The binder covered a surface of molybdenum cofactor guanylyltransferase from Pseudomonadota made up of a helix near the C-terminus, the loops beside it and an arginine-bearing stretch of another helix.

Target sequence: MDMSLPQVAVVLAGGQSRRMQGEDKALALIGGERMIDRVVRRLSRQVGQVLLSAPHDYGTGLEAIADLPEGPAGPVGAIRAAALHLAARDVHAFVTAPVDAPFVPDDLVARLAPSAPVAMATGDGGTPGALQPAFALWDTRAVIAALPAEVCAEKWSLRRLGEALGARAVEFPEPGALMNVNTPHELAMAQALAGDMAGDAPGGPGTA

Starting design, a 65-residue minibinder: GQTLDDYEDGRATPSFRRFIARVFALVGEHRAVVARIEAGDTEADRRERDRLFRQIMAEIAAYNQ

Modelled complex:
């Protein structure tokens, strides 16, 4: 039945914010596992296929989708490239998650799916209802229709794209459900919450 | 002991859920301070960021005893 869960997820692993202290965040270890491998593992339990939005596959063996030269810049370009790639294979829907969310909920896809065709997560930002647009369900044809080459030079944000597509908000009220890792402090917190021994993680206090 | 993975998988005990709620309330405060530093770096905000980090790590360490 076409009301079954989406079967494809794309991990958003590219972009300027991917580095932390000169190191690629995707490679940071949490519980002895690279951050990218944690996200891929958690999504692989929910969908039949996981792809990466990234310039290379990080040694995962997964298919990596590069941004297209006409843009848009930033994460909207990643969504557009993924939508074009998947539509060419008759895939109508896909879920995204950012690589810097090592504790991706194991029911992310199931919670987004009822709000098809386009849904975005909210919550876990310190403000109730705060948009977390990298955690989203996308309709491939709707994305493509909204982003013809003629508009790709404009400034696009995931929020603007969601508004253009009438994205439905899906609340994740559980504390920490959509935890992102952006700073060395947050990496240390994530490592500790994953059960790493205090003092096992490299780094210490630093700029947040 | 219980981990955030157990929580995300729906296997958390009530005690662990209360611990997680406490920790992430502090994480939210820490993120707010980080945002203030990014908007206008002050030494007072750097000290508060570091205090919150130490508090969070101490909470986690105490739970894992």

Binder helix 1 lay against target F103 and formed salt bridges with target R38 and R42. Helix 2 spanned the target loop from P175 to N180 and the target helix carrying H185, M189 and L193, while helix 3 ran along that same target helix. All structures and outcomes were computed predictions, and none was tested by experiment.

## Mutant 1: F53->H

F53, in binder helix 3, rested against target H185, A188 and M189. Replacing it with histidine was predicted to impair binding. H53 kept contact only with H185, and binder H30 lost its hydrogen bond to that residue. The smaller, more polar ring probably covered the nonpolar face of the target helix less well.

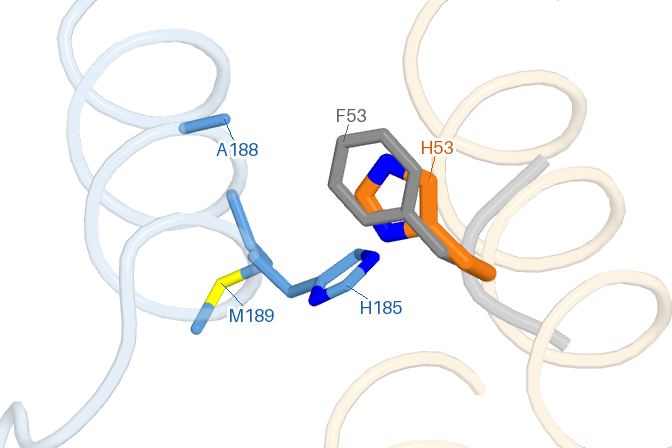
F53->H, with the old side chain in gray, the new one in orange and target H185, A188 and M189 in blue. Dashes in these pictures mark polar contacts in a single prediction; the description keeps to bonds found in a majority of the models.

## Mutant 2: F24->T

Threonine replaced F24 of binder helix 2, whose ring lay among target P175, G176, M179 and L193. The mutant ranked far worse than the starting design. It could not be placed reliably on the target, so its contacts were unknown, but a short polar side chain would be expected to leave this site unfilled.

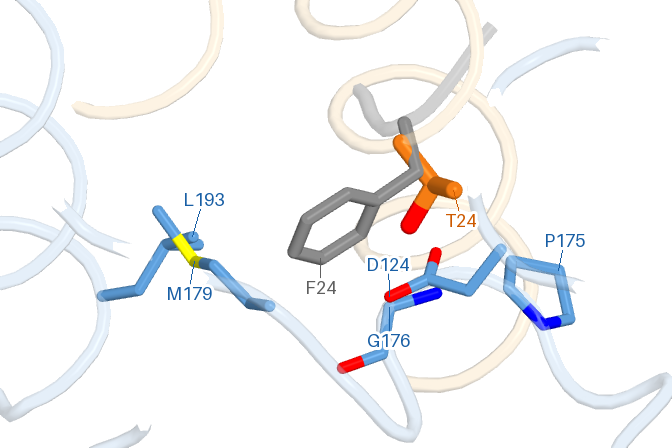
F24->T laid onto the earlier design's pose, with target D124, P175, G176, M179 and L193.

## Mutant 3: F24->V

The same binder ring, which linked the target's P175 loop to L193, was exchanged for valine. By the model, this mutant was much less likely to bind. Again no dependable binding arrangement emerged. Valine resembles threonine in shape but is nonpolar, which suggested that hydrophobicity without the ring's reach was insufficient.

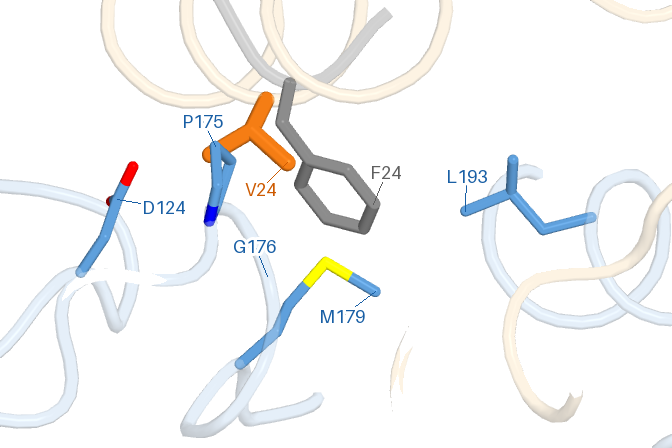
F24->V near target D124, P175, G176, M179 and L193.

## Mutant 4: I56->L

I56, in binder helix 3, touched target M189 and was changed to its isomer leucine. The predicted effect was strongly negative. L56 still met M189, which gained contact with binder V27 and lost it with binder H30. Binder E8 also paired with target R42, while binder T3 left target A194. These exchanges did not explain so large an effect, although leucine's different branching may have fitted poorly.

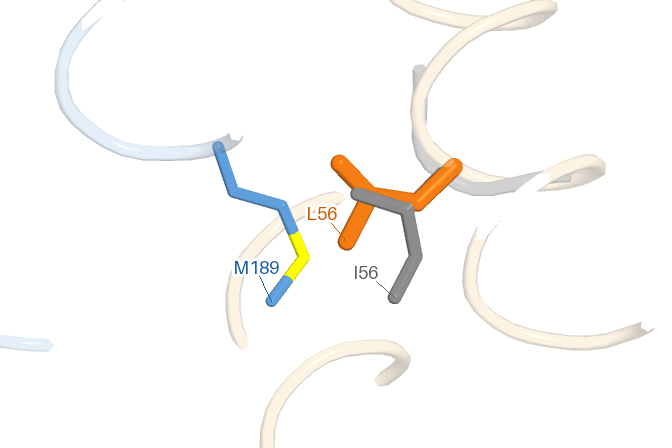
I56->L beside target M189.

## Mutant 5: A21->M

Methionine replaced A21 of binder helix 2, which only grazed target P175. The modelled interaction got weaker. M21 settled against P175, but the binder shifted: its Y7 no longer lay on that proline, and its L4 lost a backbone hydrogen bond to target L193. Despite some new contacts elsewhere, the added bulk appeared to displace a better arrangement.

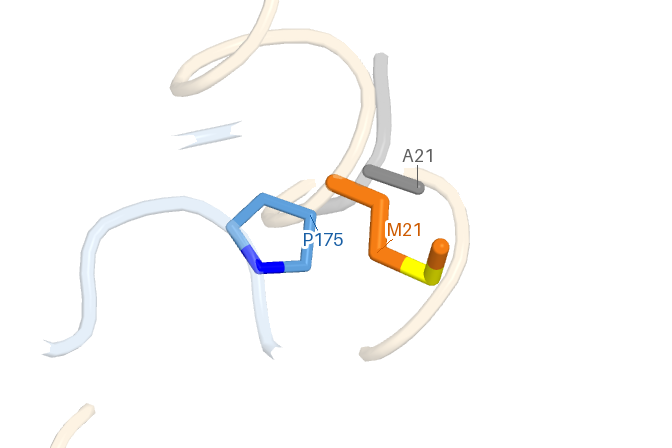
A21->M beside target P175.

## Mutant 6: I60->Y

I60, in binder helix 3, sat against target A192 and L193. With tyrosine in its place, the design ranked far worse. The model gave no trustworthy placement for the binder, leaving crowding by the larger ring as only a possible explanation.

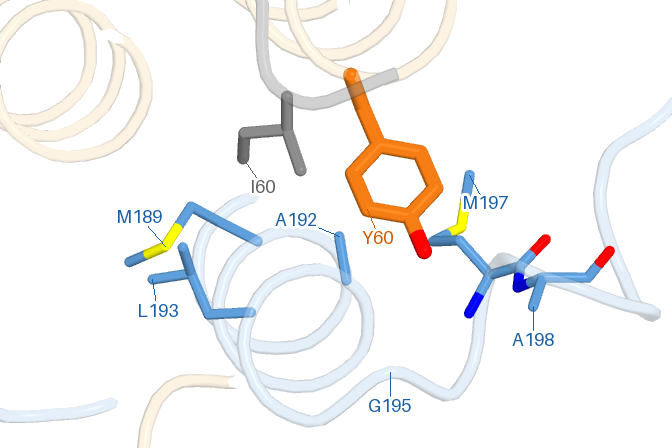
I60->Y with target M189, A192, L193 and nearby residues.

## Mutant 7: F53->W

Binder F53, lying over target H185, A188 and M189, was enlarged to tryptophan. This was predicted to impair binding severely. W53 reached H185 and M189 but not A188, and binder H30 lost both its hydrogen bond and its packing with H185. Together with the histidine mutant, this suggested a site closely matched to phenylalanine. The starting design remained the best design so far.

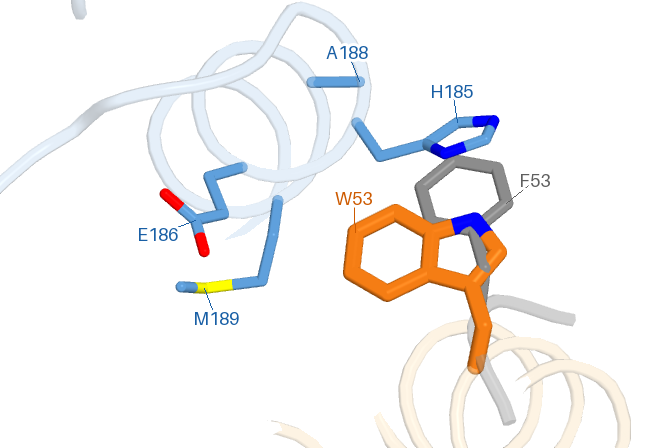
F53->W with target H185, E186, A188 and M189.

## Mutant 8: D9->Q

D9, in binder helix 1, formed a salt bridge with target R42 but also lay near the negative charge of target D106. Substituting glutamine left the ranking about the same, and D9 was retained. Q9 hydrogen-bonded to D106, while the salt bridge disappeared and binder L4 lost contact with target L193. Relief of repulsion may have balanced these losses.

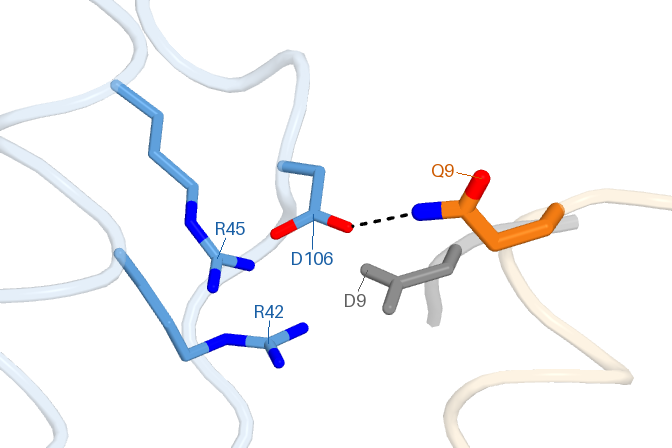
D9->Q with target R42, R45 and D106.

## Mutant 9: E8->M

Methionine replaced E8 of binder helix 1, which lay against target F103 and A177. The substitution was predicted to improve binding, and this mutant became the best design so far. M8 touched the same residues as the glutamate had. A flexible, uncharged side chain probably suited these nonpolar partners better, avoiding the cost of partly shielding a carboxylate from water.

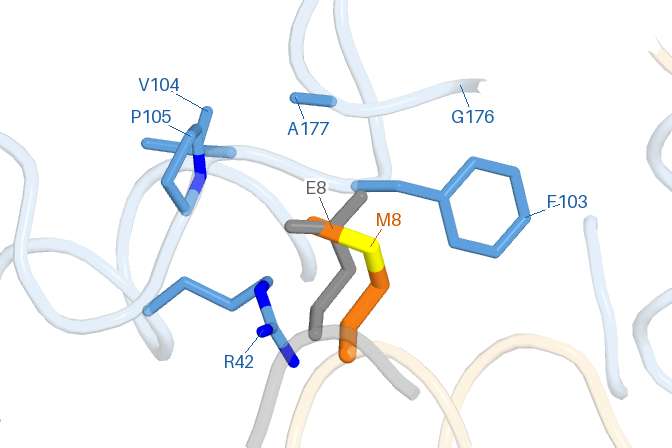
E8->M with target F103, P105, A177 and nearby residues.

## Mutant 10: A61->E

In the design carrying M8, glutamate replaced A61, a helix 3 residue with no consistent target contact. The predicted effect was neutral, and the substitution was not kept. E61 only brushed target M197, so it probably lay too far toward the edge of the interface to contribute.

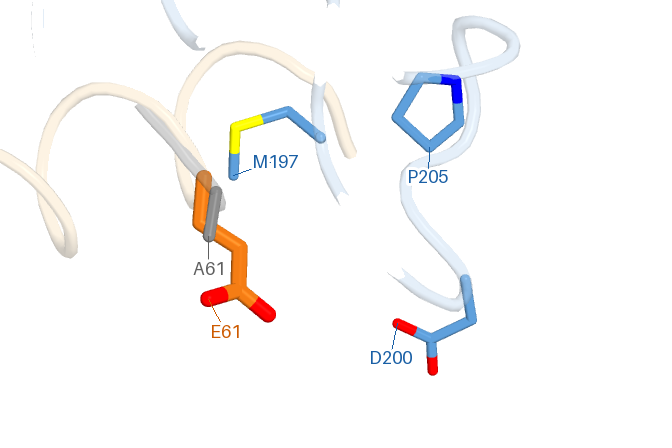
A61->E with target M197, D200 and P205.

## Mutant 11: F24->K

Lysine took the place of binder F24 among target P175, G176, M179 and L193. The modelled interaction became much weaker than in the best design so far. K24 still touched P175 and formed a salt bridge with target D124, but lost G176, M179 and L193. The charge pair apparently could not make up for the ring's broad nonpolar contact.

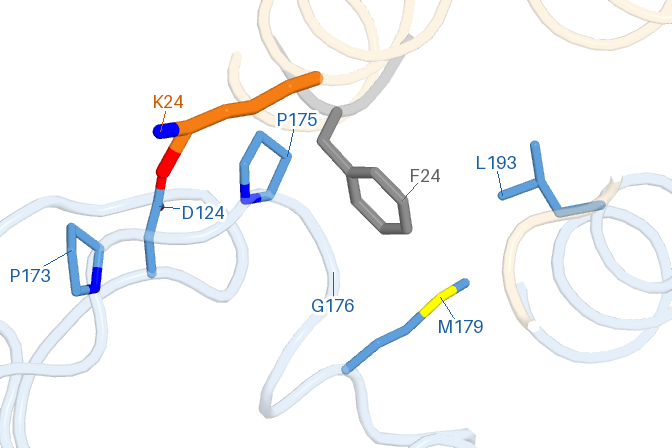
F24->K with target D124, P173, P175, G176, M179 and L193.

## Mutant 12: I60->Y with M8

Binder I60, next to target A192 and L193, was again changed to tyrosine, now with M8 present. The mutant was less likely to bind, by the model. Y60 lay on A192 and hydrogen-bonded to the backbone of target A192 and D196, but missed L193. Binder M57 also lost target A188 and M189, and binder M8 lost target F103. The bulky ring probably disturbed packing worth more than the hydrogen bonds it added.

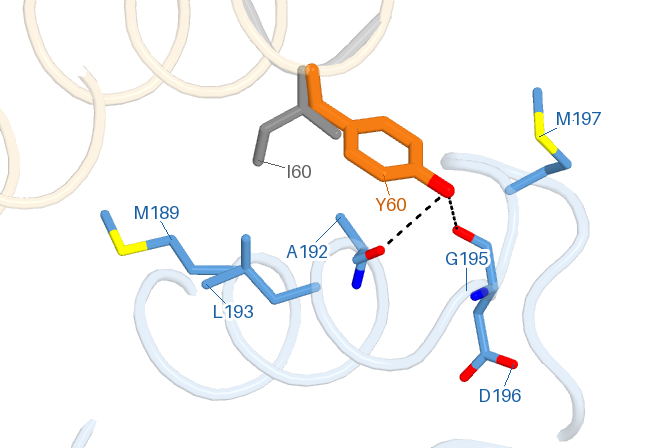
I60->Y with target A192, L193, D196 and nearby residues.

## Mutant 13: F24->Y

Tyrosine added a hydroxyl to the ring of binder F24, which contacted target P175, G176, M179 and L193. Predicted binding was essentially unchanged, and F24 stayed. Y24 preserved the loop contacts, though not the one with L193. Set beside threonine, valine and lysine, this pointed to the aromatic ring as the important feature.

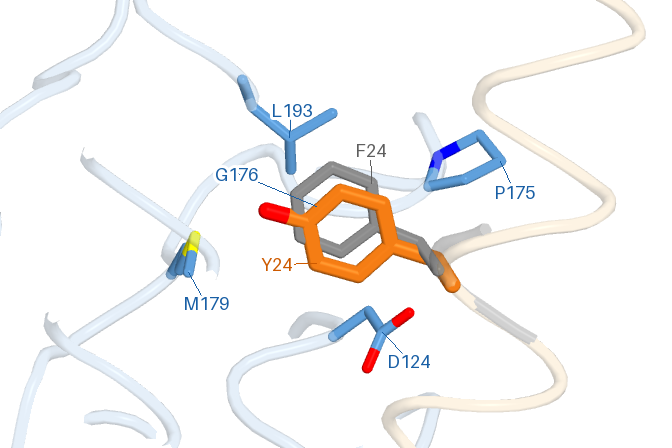
F24->Y with target D124, P175, G176, M179 and L193.

## Mutant 14: I20->L

I20, in binder helix 2, made only glancing contact with target P175 and L193. Its leucine mutant ranked level with the best design so far and was not carried forward. L20 was just as lightly engaged with both, which probably explained why branching mattered little here.

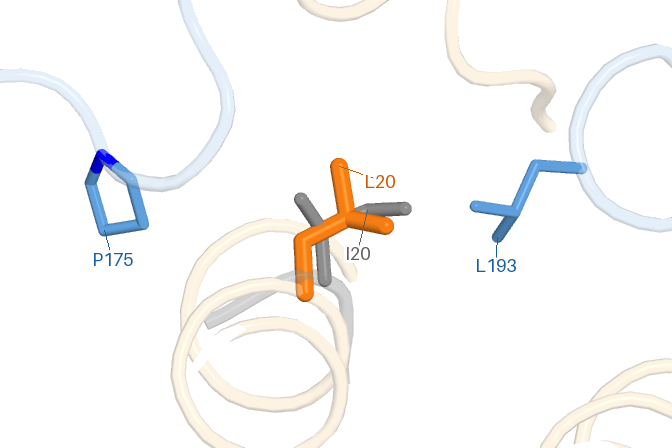
I20->L near target P175 and L193.

## Mutant 15: R49->E

This substitution reversed the charge of R49, a binder helix 3 residue leaning on target H185. The modelled interaction held about steady, and R49 was kept. E49 maintained the contact and added a hydrogen bond to H185, while binder H30 lost its own bond and packing there. The target histidine seemed simply to have traded partners.

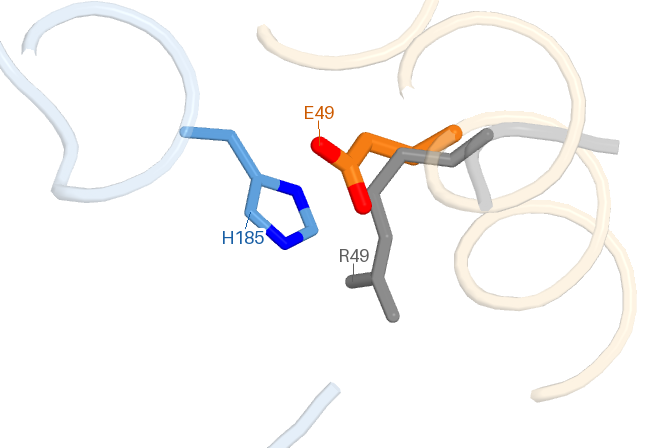
R49->E beside target H185.

## Mutant 16: L4->M

Methionine replaced L4 of binder helix 1, which touched target F103 and L193 and shared a backbone hydrogen bond with L193. The predicted effect was positive, and the substitution was kept. M4 preserved all of these interactions and also reached target G176. Its longer, unbranched side chain probably filled the space between the target's loops and helix more completely.

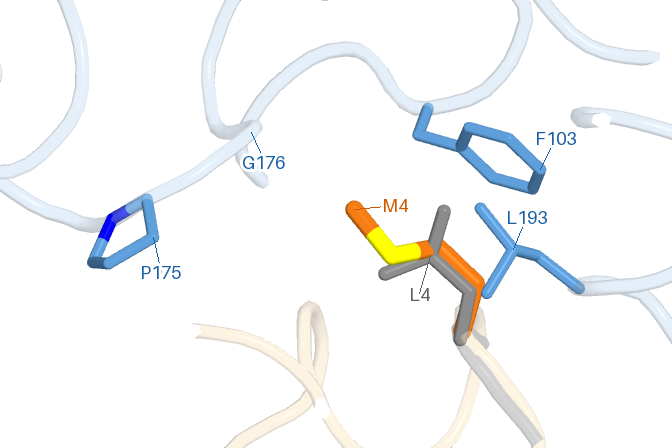
L4->M with target F103, P175, G176 and L193.

## The resulting design and the target's preferences

The best design overall carried E8->M and L4->M. It ranked far better than the starting design, and its interface was predicted with confidence.

Final sequence: GQTMDDYMDGRATPSFRRFIARVFALVGEHRAVVARIEAGDTEADRRERDRLFRQIMAEIAAYNQ

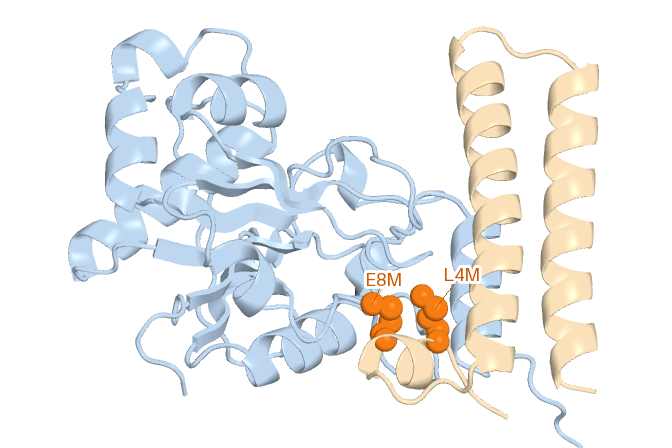
The whole final complex, with the target in pale blue, the binder in pale orange and the side chains from L4->M and E8->M as orange spheres.

The predictions favored well-fitted nonpolar side chains on this surface. In binder helix 1, they preferred methionine at position 4, against target F103, G176 and L193, and at position 8, which finally lay against target P105 and A177. Binder position 24 needed an aromatic ring, F or Y, over target P175, G176 and M179. Along the target helix from H185 to L193, binder F53, I56 and I60 each outranked every replacement tried.

Polar contacts bordered this core: binder D5 and D9 with the target arginines, binder H30 with target H185, and binder R31 with target N180 and E186. Of these, only D9 was varied, and it tolerated glutamine. Binder positions 20, 49 and 61 also tolerated the substitutions tried.

The predictions argued against small or charged residues at binder position 24, histidine or tryptophan at 53, leucine at 56, and extra bulk at 21 or 60. A new hydrogen bond or salt bridge gave no predicted benefit when it came at the expense of existing packing.